Substitutions in a nanobody against an HPt domain-containing protein

The target is an HPt domain-containing protein from Arthrobacter: MQVLPLVDLAVLSELESQLNDPLPAKAFAGDYVAGFPERQLRLRDSVGGRDLPAALDAALSLRNASTMVGAARLAGLATDVLAAVGAADLETLRRLLPLVERCGLETVEDLRSGYLADAVIRLPQDRGGVSR

The starting nanobody, numbered sequentially along its chain: QVQLQESGGGLVQPGGSLRLSCAASGSIYSVSRMGWYRQAPGKQREQVATITSSGYTKYADSVKGRFTISRDNAKNTVYLQMNSLKPEDTAVYYCNALVYYSGGTSEDSWGQGTQVTVSS

The two are predicted to dock like this:
């Protein structure tokens, strides 16, 4: 079984290369991190309310944004959510939601403490080597 | 509760090599960034290298090109390969990890340290 990385850094490296400047790629990843709580809330609320059209829209938004920033594991989970929405499989959606939420937390922290830690735009988790 | 256990320290001649290991164990959900810090006598603790679970690395300028950080996510273990060691690398080396617990809380945890001594 293949385990996807939390962040596929090659995606961000390719974006930097295509833009010939790391700053726009850093800003894009920063916007992803900043916007993630609202995106997660939309998914949780739509699944919890059994609103399948809203859940579809939220899951598409999550997968597309995650793919573009290289959040491969979360993009994979979002794909599983899309399949469950398409099947109206509420039991599977209920099981997937906490996995998405946990993976999202880890993904955001990975970006904050790694890729974004060196950016001009500082995030709340910006300590890189301070002792207690 | 997490425990970080360092190993691999010791006494080595200038120009020599050592490999440090640190495993995170305990009732933990996952490990985020891991890293190595060092403290020489009379000096403040300084960052040596860090690595995220996705593989993003950072190094102190003083060790770039000589030290390599890596990790094995399945074992929650971080390594520091130290080549071309110099007397100024003499220090206690501490493992550091940001860990997550099942309830969603996190902890920035430290090991007990392992001594590295570079002496002719």
């Amino acid at each position: 079984m293949q385990v996807l990385p939390l962040v596929d850094l090659a995606v961000l490296s390719e974006l930097e290369s295509q833009l010939n400047d790391p700053l726009p790629a850093k800003a894009f990843a920063g916007d992803y991190v900043a916007g993630f709580p609202e995106r997660q809330l939309r998914l949780r609320d739509s699944v919890g309310g059994r609103d399948l059209p809203a859940a579809l829209d939220a899951a598409l938004s999550l997968r597309n944004a995650s793919t573009m920033v290289g959040a491969a594991r979360l993009a994979g989970l979002a794909t599983d959510v899309l399949a469950a929405v398409g099947a109206a499989d509420l039991e599977t959606l209920r099981r997937l939601l906490p996995l998405v939420e946990r993976c999202g937390l880890e993904t955001v922290e990975d970006l904050r403490s790694g890729y974004l830690a060196d950016a001009v735009i500082r995030l709340p988790q910006d300590r890189g080597g301070v002792s207690r | 509760q997490v425990q970080l256990q360092e190993s691999g320290g010791g006494l080595v001649q200038p120009g020599g090599s050592l490999r440090l290991s640190c495993a995170a164990s305990g009732s933990i959900y996952s490990v985020s960034r891991m890293g190595w810090y060092r403290q020489a006598p009379g000096k403040q603790r300084e960052q040596v290298a860090t690595i995220t679970s996705s593989g993003y690395t950072k190094y102190a300028d003083s060790v770039k090109g000589r030290f390599t950080i890596s990790r094995d996510n399945a074992k929650n273990t971080v390594y520091l390969q130290m080549n071309s060691l110099k007397p100024e690398d003499t220090a206690v080396y501490y493992c550091n990890a940001l860990v997550y617990y099942s309830g969603g809380t996190s902890e920035d945890s430290w090991g007990q340290g392992t001594q590295v001594t570079v002496s002719s």

All structures and changes in binding here come from computation, not measurement.

Problem 1. The template, meaning the best design so far, is initially the starting nanobody. What does serine in place of Tyr56, in its CDR2 loop, do?

Solution. The variant is predicted to bind worse and is dropped. Tyr56 lies against the target's Leu9, Gly114 and Tyr115 and hydrogen bonds to Asp118. With serine, the nanobody cannot be placed reliably, probably because so short a side chain leaves that patch uncovered.

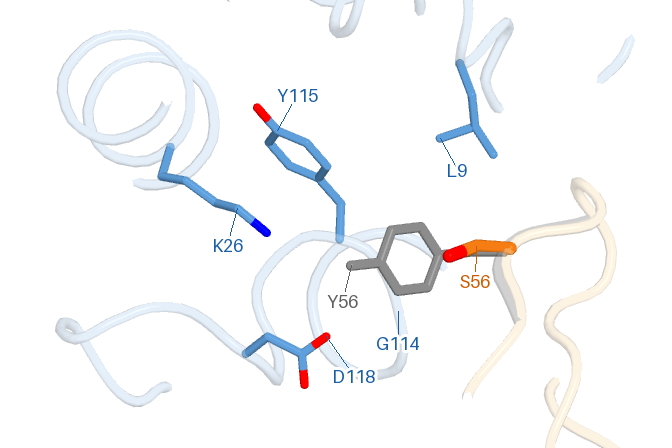
Serine (orange) in place of Tyr56 (gray), overlaid on the template's pose, with target residues including Leu9, Tyr115 and Asp118 in blue. Here and below, any dashes link polar atoms that lie close in one sampled model; some don't hold up in repeat predictions, and the text doesn't count them.

Problem 2. How does phenylalanine in place of the nanobody's Tyr56 compare?

Solution. This substitution is computed to be unfavorable, so tyrosine stays. The binding position is uncertain even though the ring is retained, suggesting that the hydroxyl, which bonds to the target's Asp118, matters in this template.

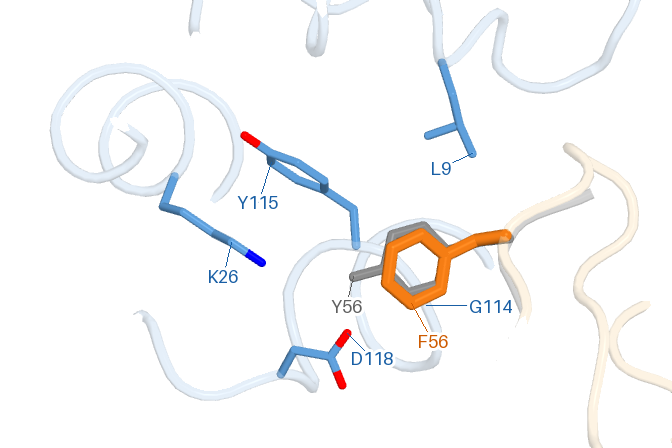
Phenylalanine in place of Tyr56, with target Leu9, Tyr115 and Asp118.

Problem 3. What follows from arginine in place of Ser53 in CDR2?

Solution. Binding is predicted to improve, and this variant becomes the template. Arginine gives up serine's side-chain hydrogen bond to the target's Asp110, keeps the backbone one, and reaches Leu6. The pose shifts: the nanobody's Tyr29 gains a backbone bond to Arg102 and contact with Leu105, and its Ser30 settles against Glu106. Its Leu98 loses contact with Glu109, and its Ser102 loses a bond to Arg102. Longer reach and a positive charge near an acidic surface may both help.

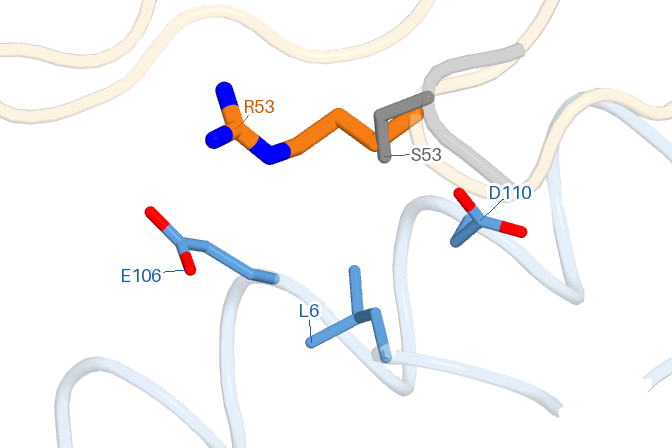
Arginine in place of Ser53, with target Leu6, Glu106 and Asp110.

Problem 4. What is the effect of tyrosine in place of Ser32 in CDR1?

Solution. The variant is predicted to bind far worse and is discarded. Serine only grazes the target's Glu109, Asp110 and Ser113, and tyrosine yields no dependable arrangement of the complex. The gap there is probably too narrow for a ring.

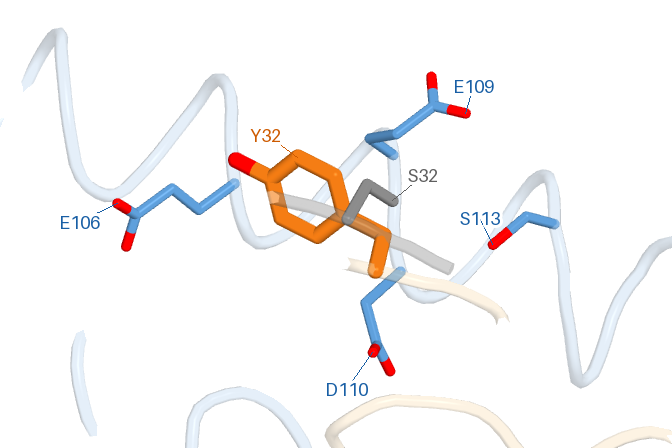
Tyrosine in place of Ser32, with target Glu109, Asp110 and Ser113.

Problem 5. How does tyrosine in place of Thr52, in CDR2, fare?

Solution. It is computed to be highly unfavorable, and threonine remains. Thr52 hydrogen bonds to the target's Asp110, whereas the variant has no clear binding position. Tyrosine carries its hydroxyl much farther out and may crowd the target's helix.

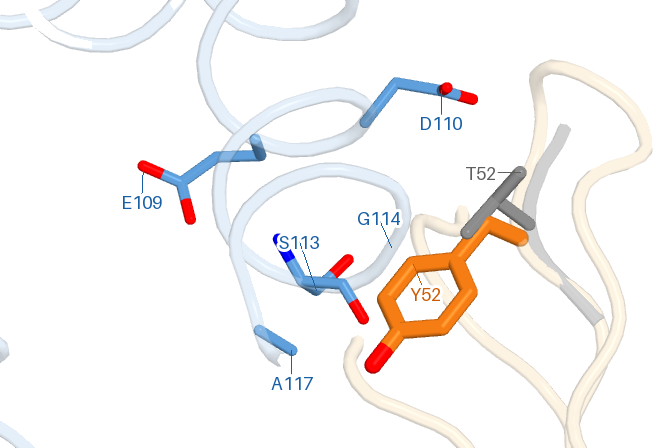
Tyrosine in place of Thr52, overlaid on the template's pose near target Asp110, Ser113 and Gly114.

Problem 6. What happens with phenylalanine in place of Tyr29 in CDR1?

Solution. The substitution is predicted to be helpful and joins Arg53 in the template. The ring still rests against the target's Arg102, but the backbone bond to that residue and the contact with Leu105 disappear. As the pose shifts, the nanobody's Ser30 parts from Glu106 and its Thr52 stops bonding to Asp110. These losses do not explain the gain.

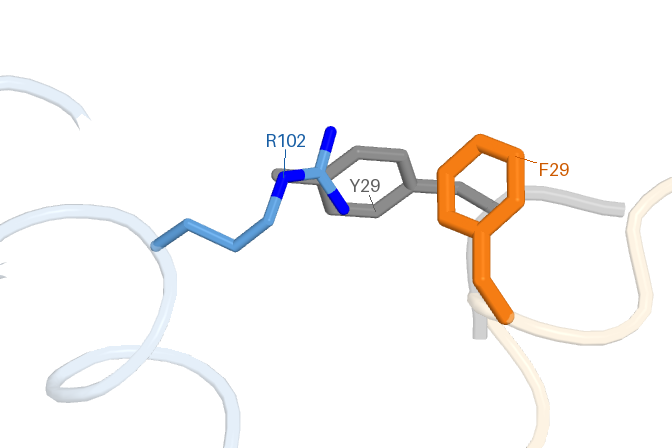
Phenylalanine in place of Tyr29 beside target Arg102, with the old nanobody overlaid on the new pose.

Problem 7. With Arg53 and Phe29 in the nanobody, what does serine in place of Tyr56 do?

Solution. Predicted binding is far worse, and the template is unchanged. Tyr56 still covers the target's Leu9, Gly114 and Tyr115 and bonds to Asp118, and serine again leaves the pose uncertain. The substitutions elsewhere apparently cannot stand in for this side chain.

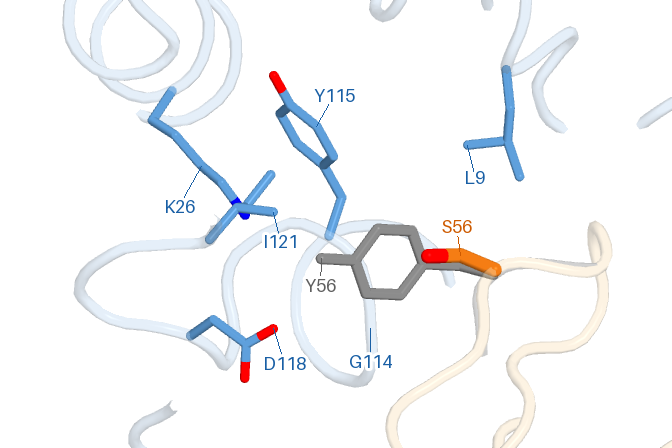
Serine in place of Tyr56, overlaid on the template's pose near target Leu9, Tyr115 and Asp118.

Problem 8. What comes of valine in place of Gly55 in CDR2?

Solution. Valine is predicted to be very harmful and is rejected. Glycine makes only glancing contact with the target's Leu9, and the variant cannot be positioned with confidence. A branched side chain may resist a backbone turn that glycine adopts easily.

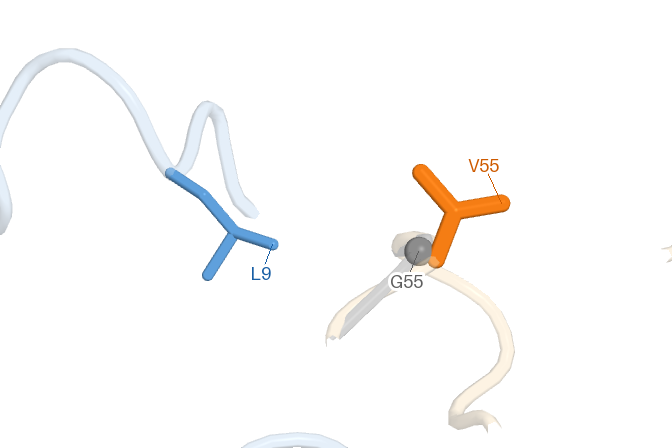
Valine in place of Gly55, overlaid on the template's pose near target Leu9.

Problem 9. And isoleucine in place of the nanobody's Gly55?

Solution. This variant is predicted to bind worse, so glycine stays. Isoleucine merely brushes the target's Leu9, as glycine does, while the nanobody's Ser54 loses its contact with that residue. Since the larger isoleucine costs less than valine, bulk alone seems an unlikely explanation; both may disturb the loop's shape.

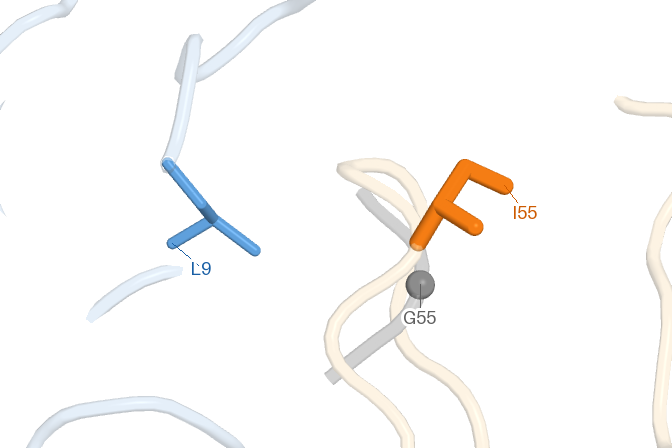
Isoleucine in place of Gly55, with target Leu9.

Problem 10. What does glycine in place of Ser54, in CDR2, do?

Solution. The result is computed to be strongly unfavorable, and serine is kept. Ser54 touches the target's Val7 and Leu9, hydrogen bonds to the Val7 backbone, and bonds to Asp110 through both backbone and side chain. With glycine the pose is in doubt, plausibly because the hydroxyl helps tie the nanobody to both a loop and a helix of the target.

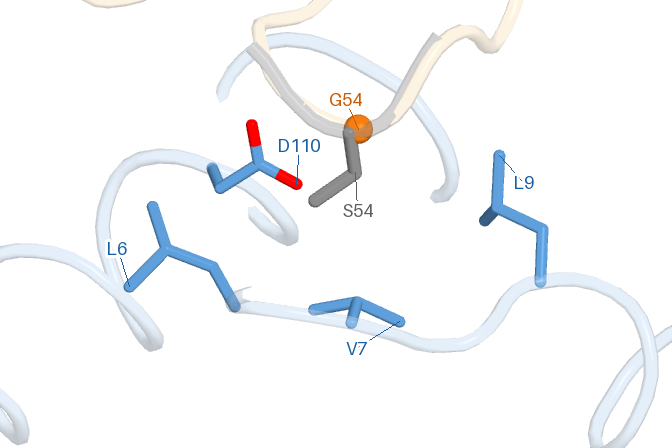
Glycine in place of Ser54, overlaid on the template's pose near target Val7, Leu9 and Asp110.

Problem 11. How does histidine in place of the nanobody's Ser54 perform?

Solution. It is predicted to bind far worse and is set aside. No reliable pose emerges. Histidine can form hydrogen bonds, but its ring probably cannot reproduce serine's close fit between the target's Val7 and Asp110.

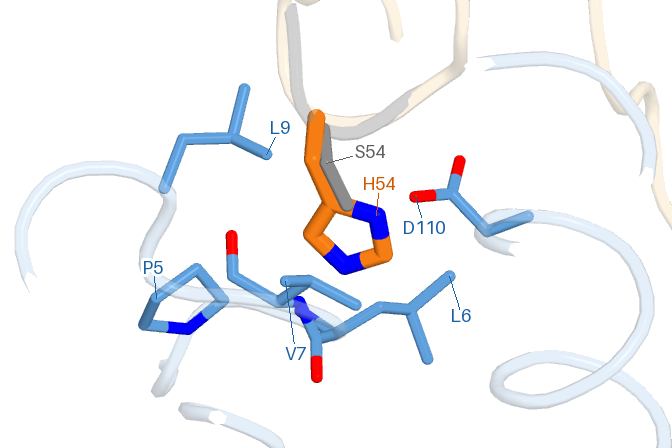
Histidine in place of Ser54, overlaid on the template's pose near target Val7, Leu9 and Asp110.

Problem 12. What about asparagine in place of the nanobody's Ser54?

Solution. A large loss of binding is predicted, so serine remains. The nanobody's placement is again uncertain. Even a modest amide seems a poor match for the spacing of serine's bonds to the target's Val7 and Asp110.

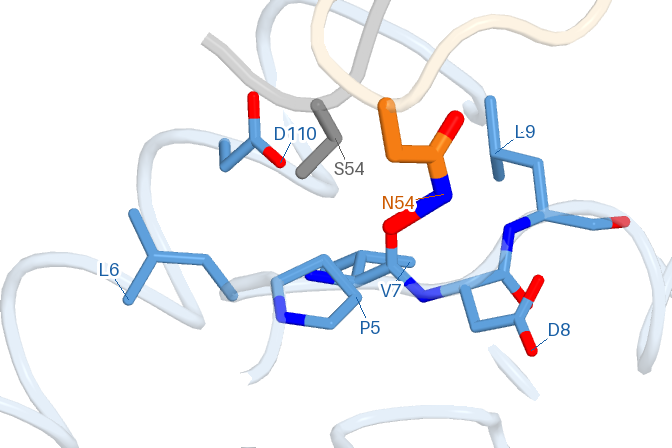
Asparagine in place of Ser54, with target Leu6, Val7 and Asp110.

Problem 13. What is the effect of alanine in place of Arg53 in CDR2?

Solution. Alanine is predicted to be very harmful, and arginine is retained. In this template Arg53 lies against the target's Leu6 and forms a salt bridge with Glu106, though it also nears the like-charged Arg73. Alanine keeps only the backbone bond to Asp110. The pose moves, and the nanobody's Tyr56 loses its bond to Asp118, while its Ser30, Arg33 and Leu98 gain contacts with Glu106, Ser113 and Glu109, respectively. Those gains apparently cannot replace arginine's reach and charge.

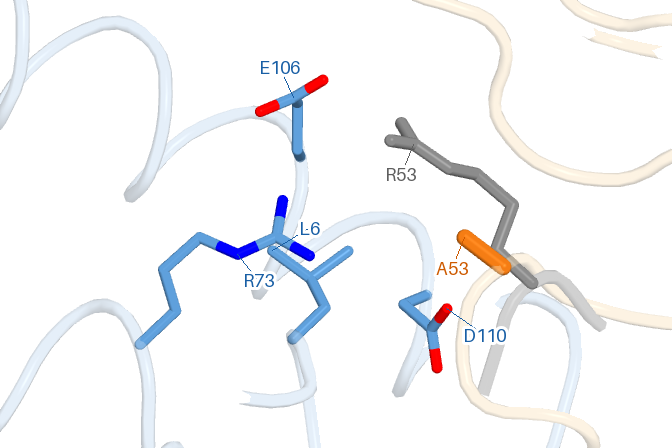
Alanine in place of Arg53, with target Leu6, Arg73, Glu106 and Asp110.

Problem 14. What happens with leucine in place of Tyr100 in CDR3?

Solution. The variant is predicted to bind far better and becomes the template. Tyrosine touches the target's Leu105, Glu106 and Glu109; leucine keeps the first two. In the shifted pose, the nanobody's Phe29 reaches Leu105 and its Ser30 regains contact and a hydrogen bond with Glu106, although its Ser54 leaves Leu9. The smaller hydrophobic side chain may suit Leu105 while letting CDR1 sit closer to the helix.

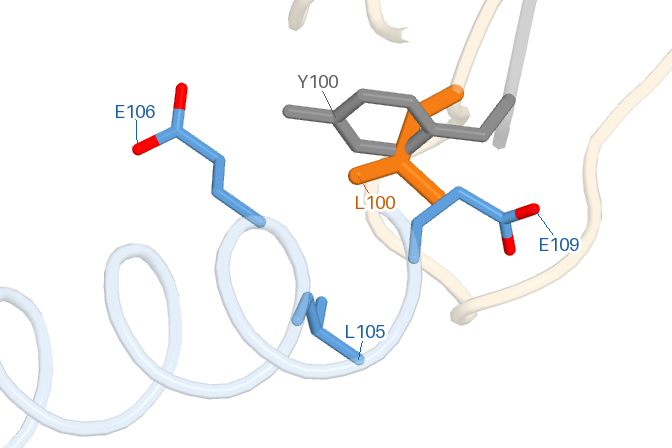
Leucine in place of Tyr100, with target Leu105, Glu106 and Glu109.

Problem 15. On this template, what does aspartate in place of the nanobody's Tyr56 do?

Solution. It is computed to be highly unfavorable and is not adopted. Tyr56 now covers the target's Leu9, Gly114 and Tyr115 without bonding to Asp118. Aspartate gives no trustworthy pose, probably because it removes that cover and brings a negative charge toward Asp118.

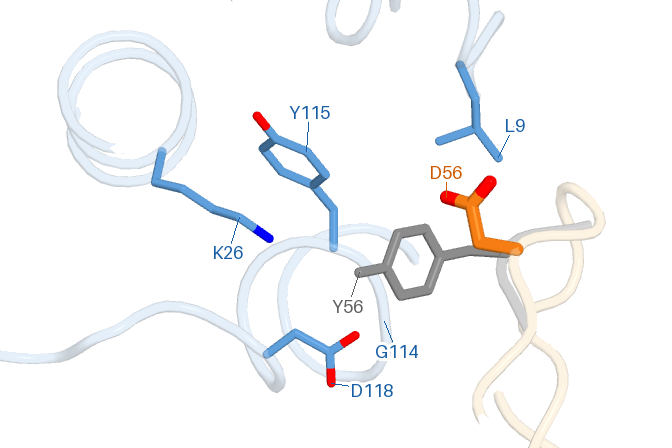
Aspartate in place of Tyr56, overlaid on the template's pose near target Leu9, Tyr115 and Asp118.

Problem 16. How does histidine in place of Phe29, in CDR1, fare?

Solution. The substitution is predicted to be harmless but no improvement, so phenylalanine stays. Phe29 touches the target's Arg102 and Leu105 and makes a backbone bond to Arg102, whereas histidine holds no lasting contact. The pose shifts, taking the nanobody's Ser32 off Glu109. Its Ser54 regains Leu9, and its Arg53 forms a salt bridge with Glu106 while nearing Arg73. These exchanges may roughly cancel.

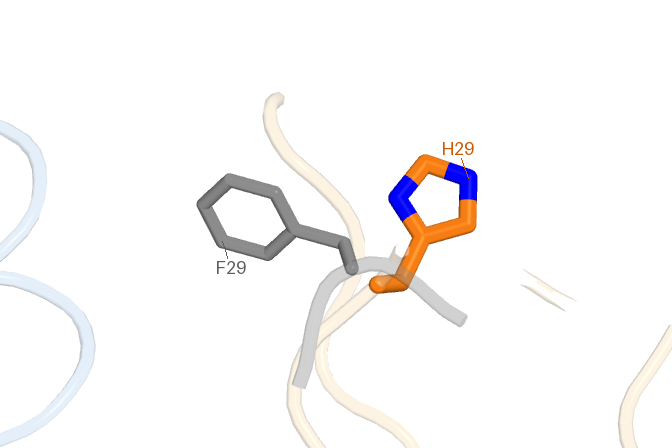
Histidine in place of Phe29, with the old nanobody overlaid on the new pose and no target residue near enough to draw.

Problem 17. With Leu100 in the nanobody, what does asparagine in place of Ser54 do?

Solution. Binding is predicted to be worse, and serine is kept. Asparagine bonds to the backbones of the target's Leu6 and Val7 and touches both residues and Asp110, but of serine's two bonds to Asp110 only the backbone one survives. In the altered pose, the nanobody's Thr52 bonds to Asp110 and meets Ser113, its Arg53 meets Glu106, and its Phe29 loses the bond to Arg102. The added contacts seem not to compensate for the lost bonds.

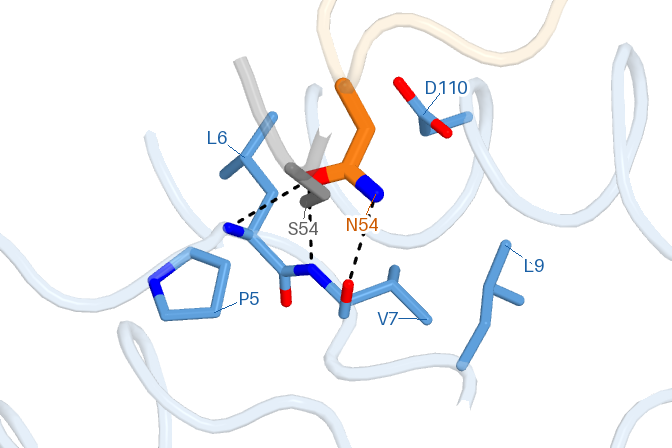
Asparagine in place of Ser54, with target Leu6, Val7, Leu9 and Asp110.

Problem 18. On the same template, what does glycine in place of the nanobody's Ser54 do?

Solution. Glycine is computed to be unfavorable and is not carried forward. It keeps the backbone bond to the target's Asp110 but loses the side-chain bond and all contact with Val7. The nanobody's Thr52 gains a bond to Asp110 and its Arg53 a salt bridge with Glu106, which apparently falls short of replacing the serine hydroxyl.

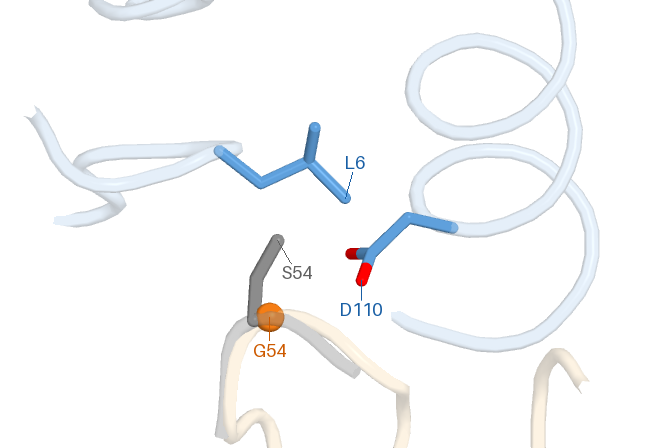
Glycine in place of Ser54 near target Leu6 and Asp110, with the old nanobody overlaid on the new pose.

The best design carries Phe29, Arg53 and Leu100, has a confidently modelled interface, and is predicted to bind far better than the starting nanobody: QVQLQESGGGLVQPGGSLRLSCAASGSIFSVSRMGWYRQAPGKQREQVATITRSGYTKYADSVKGRFTISRDNAKNTVYLQMNSLKPEDTAVYYCNALVLYSGGTSEDSWGQGTQVTVSS

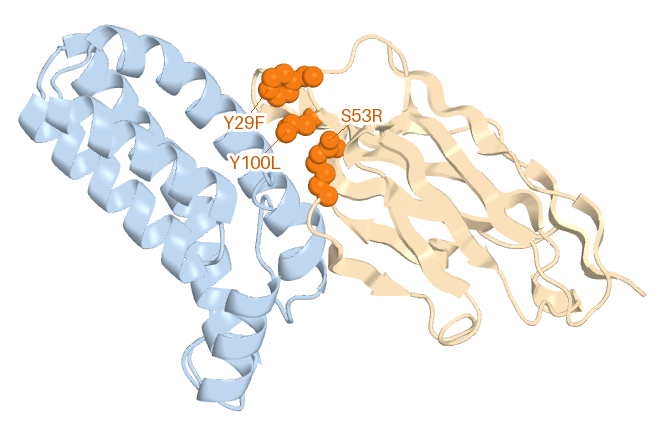
The final complex, with the target pale blue, the nanobody pale orange and the substituted side chains as orange spheres.

Against this target, the predictions favor a closely fitted CDR2. Serine at nanobody position 54 links the target's Val7 and Asp110, tyrosine at 56 covers Leu9, Gly114 and Tyr115, and glycine at 55 is preferred between them. Position 53 favors a long, positive arginine that reaches Leu6 and, in some poses, pairs with Glu106.

Along the target's helix, the predictions favor leucine over tyrosine at nanobody position 100, against Leu105 and Glu106. Phenylalanine at 29 meets Arg102 and Leu105, though histidine does about as well. The nanobody's small, polar Ser30 and Ser32 bond to Glu106 and Ser113, with its Arg33 and Leu98 adding contact at Ser113 and Glu109.

The predictions disfavor tyrosine at nanobody positions 32 and 52, branched side chains at 55, a short side chain at 53, glycine, histidine or asparagine at 54, and serine, aspartate or even phenylalanine at 56.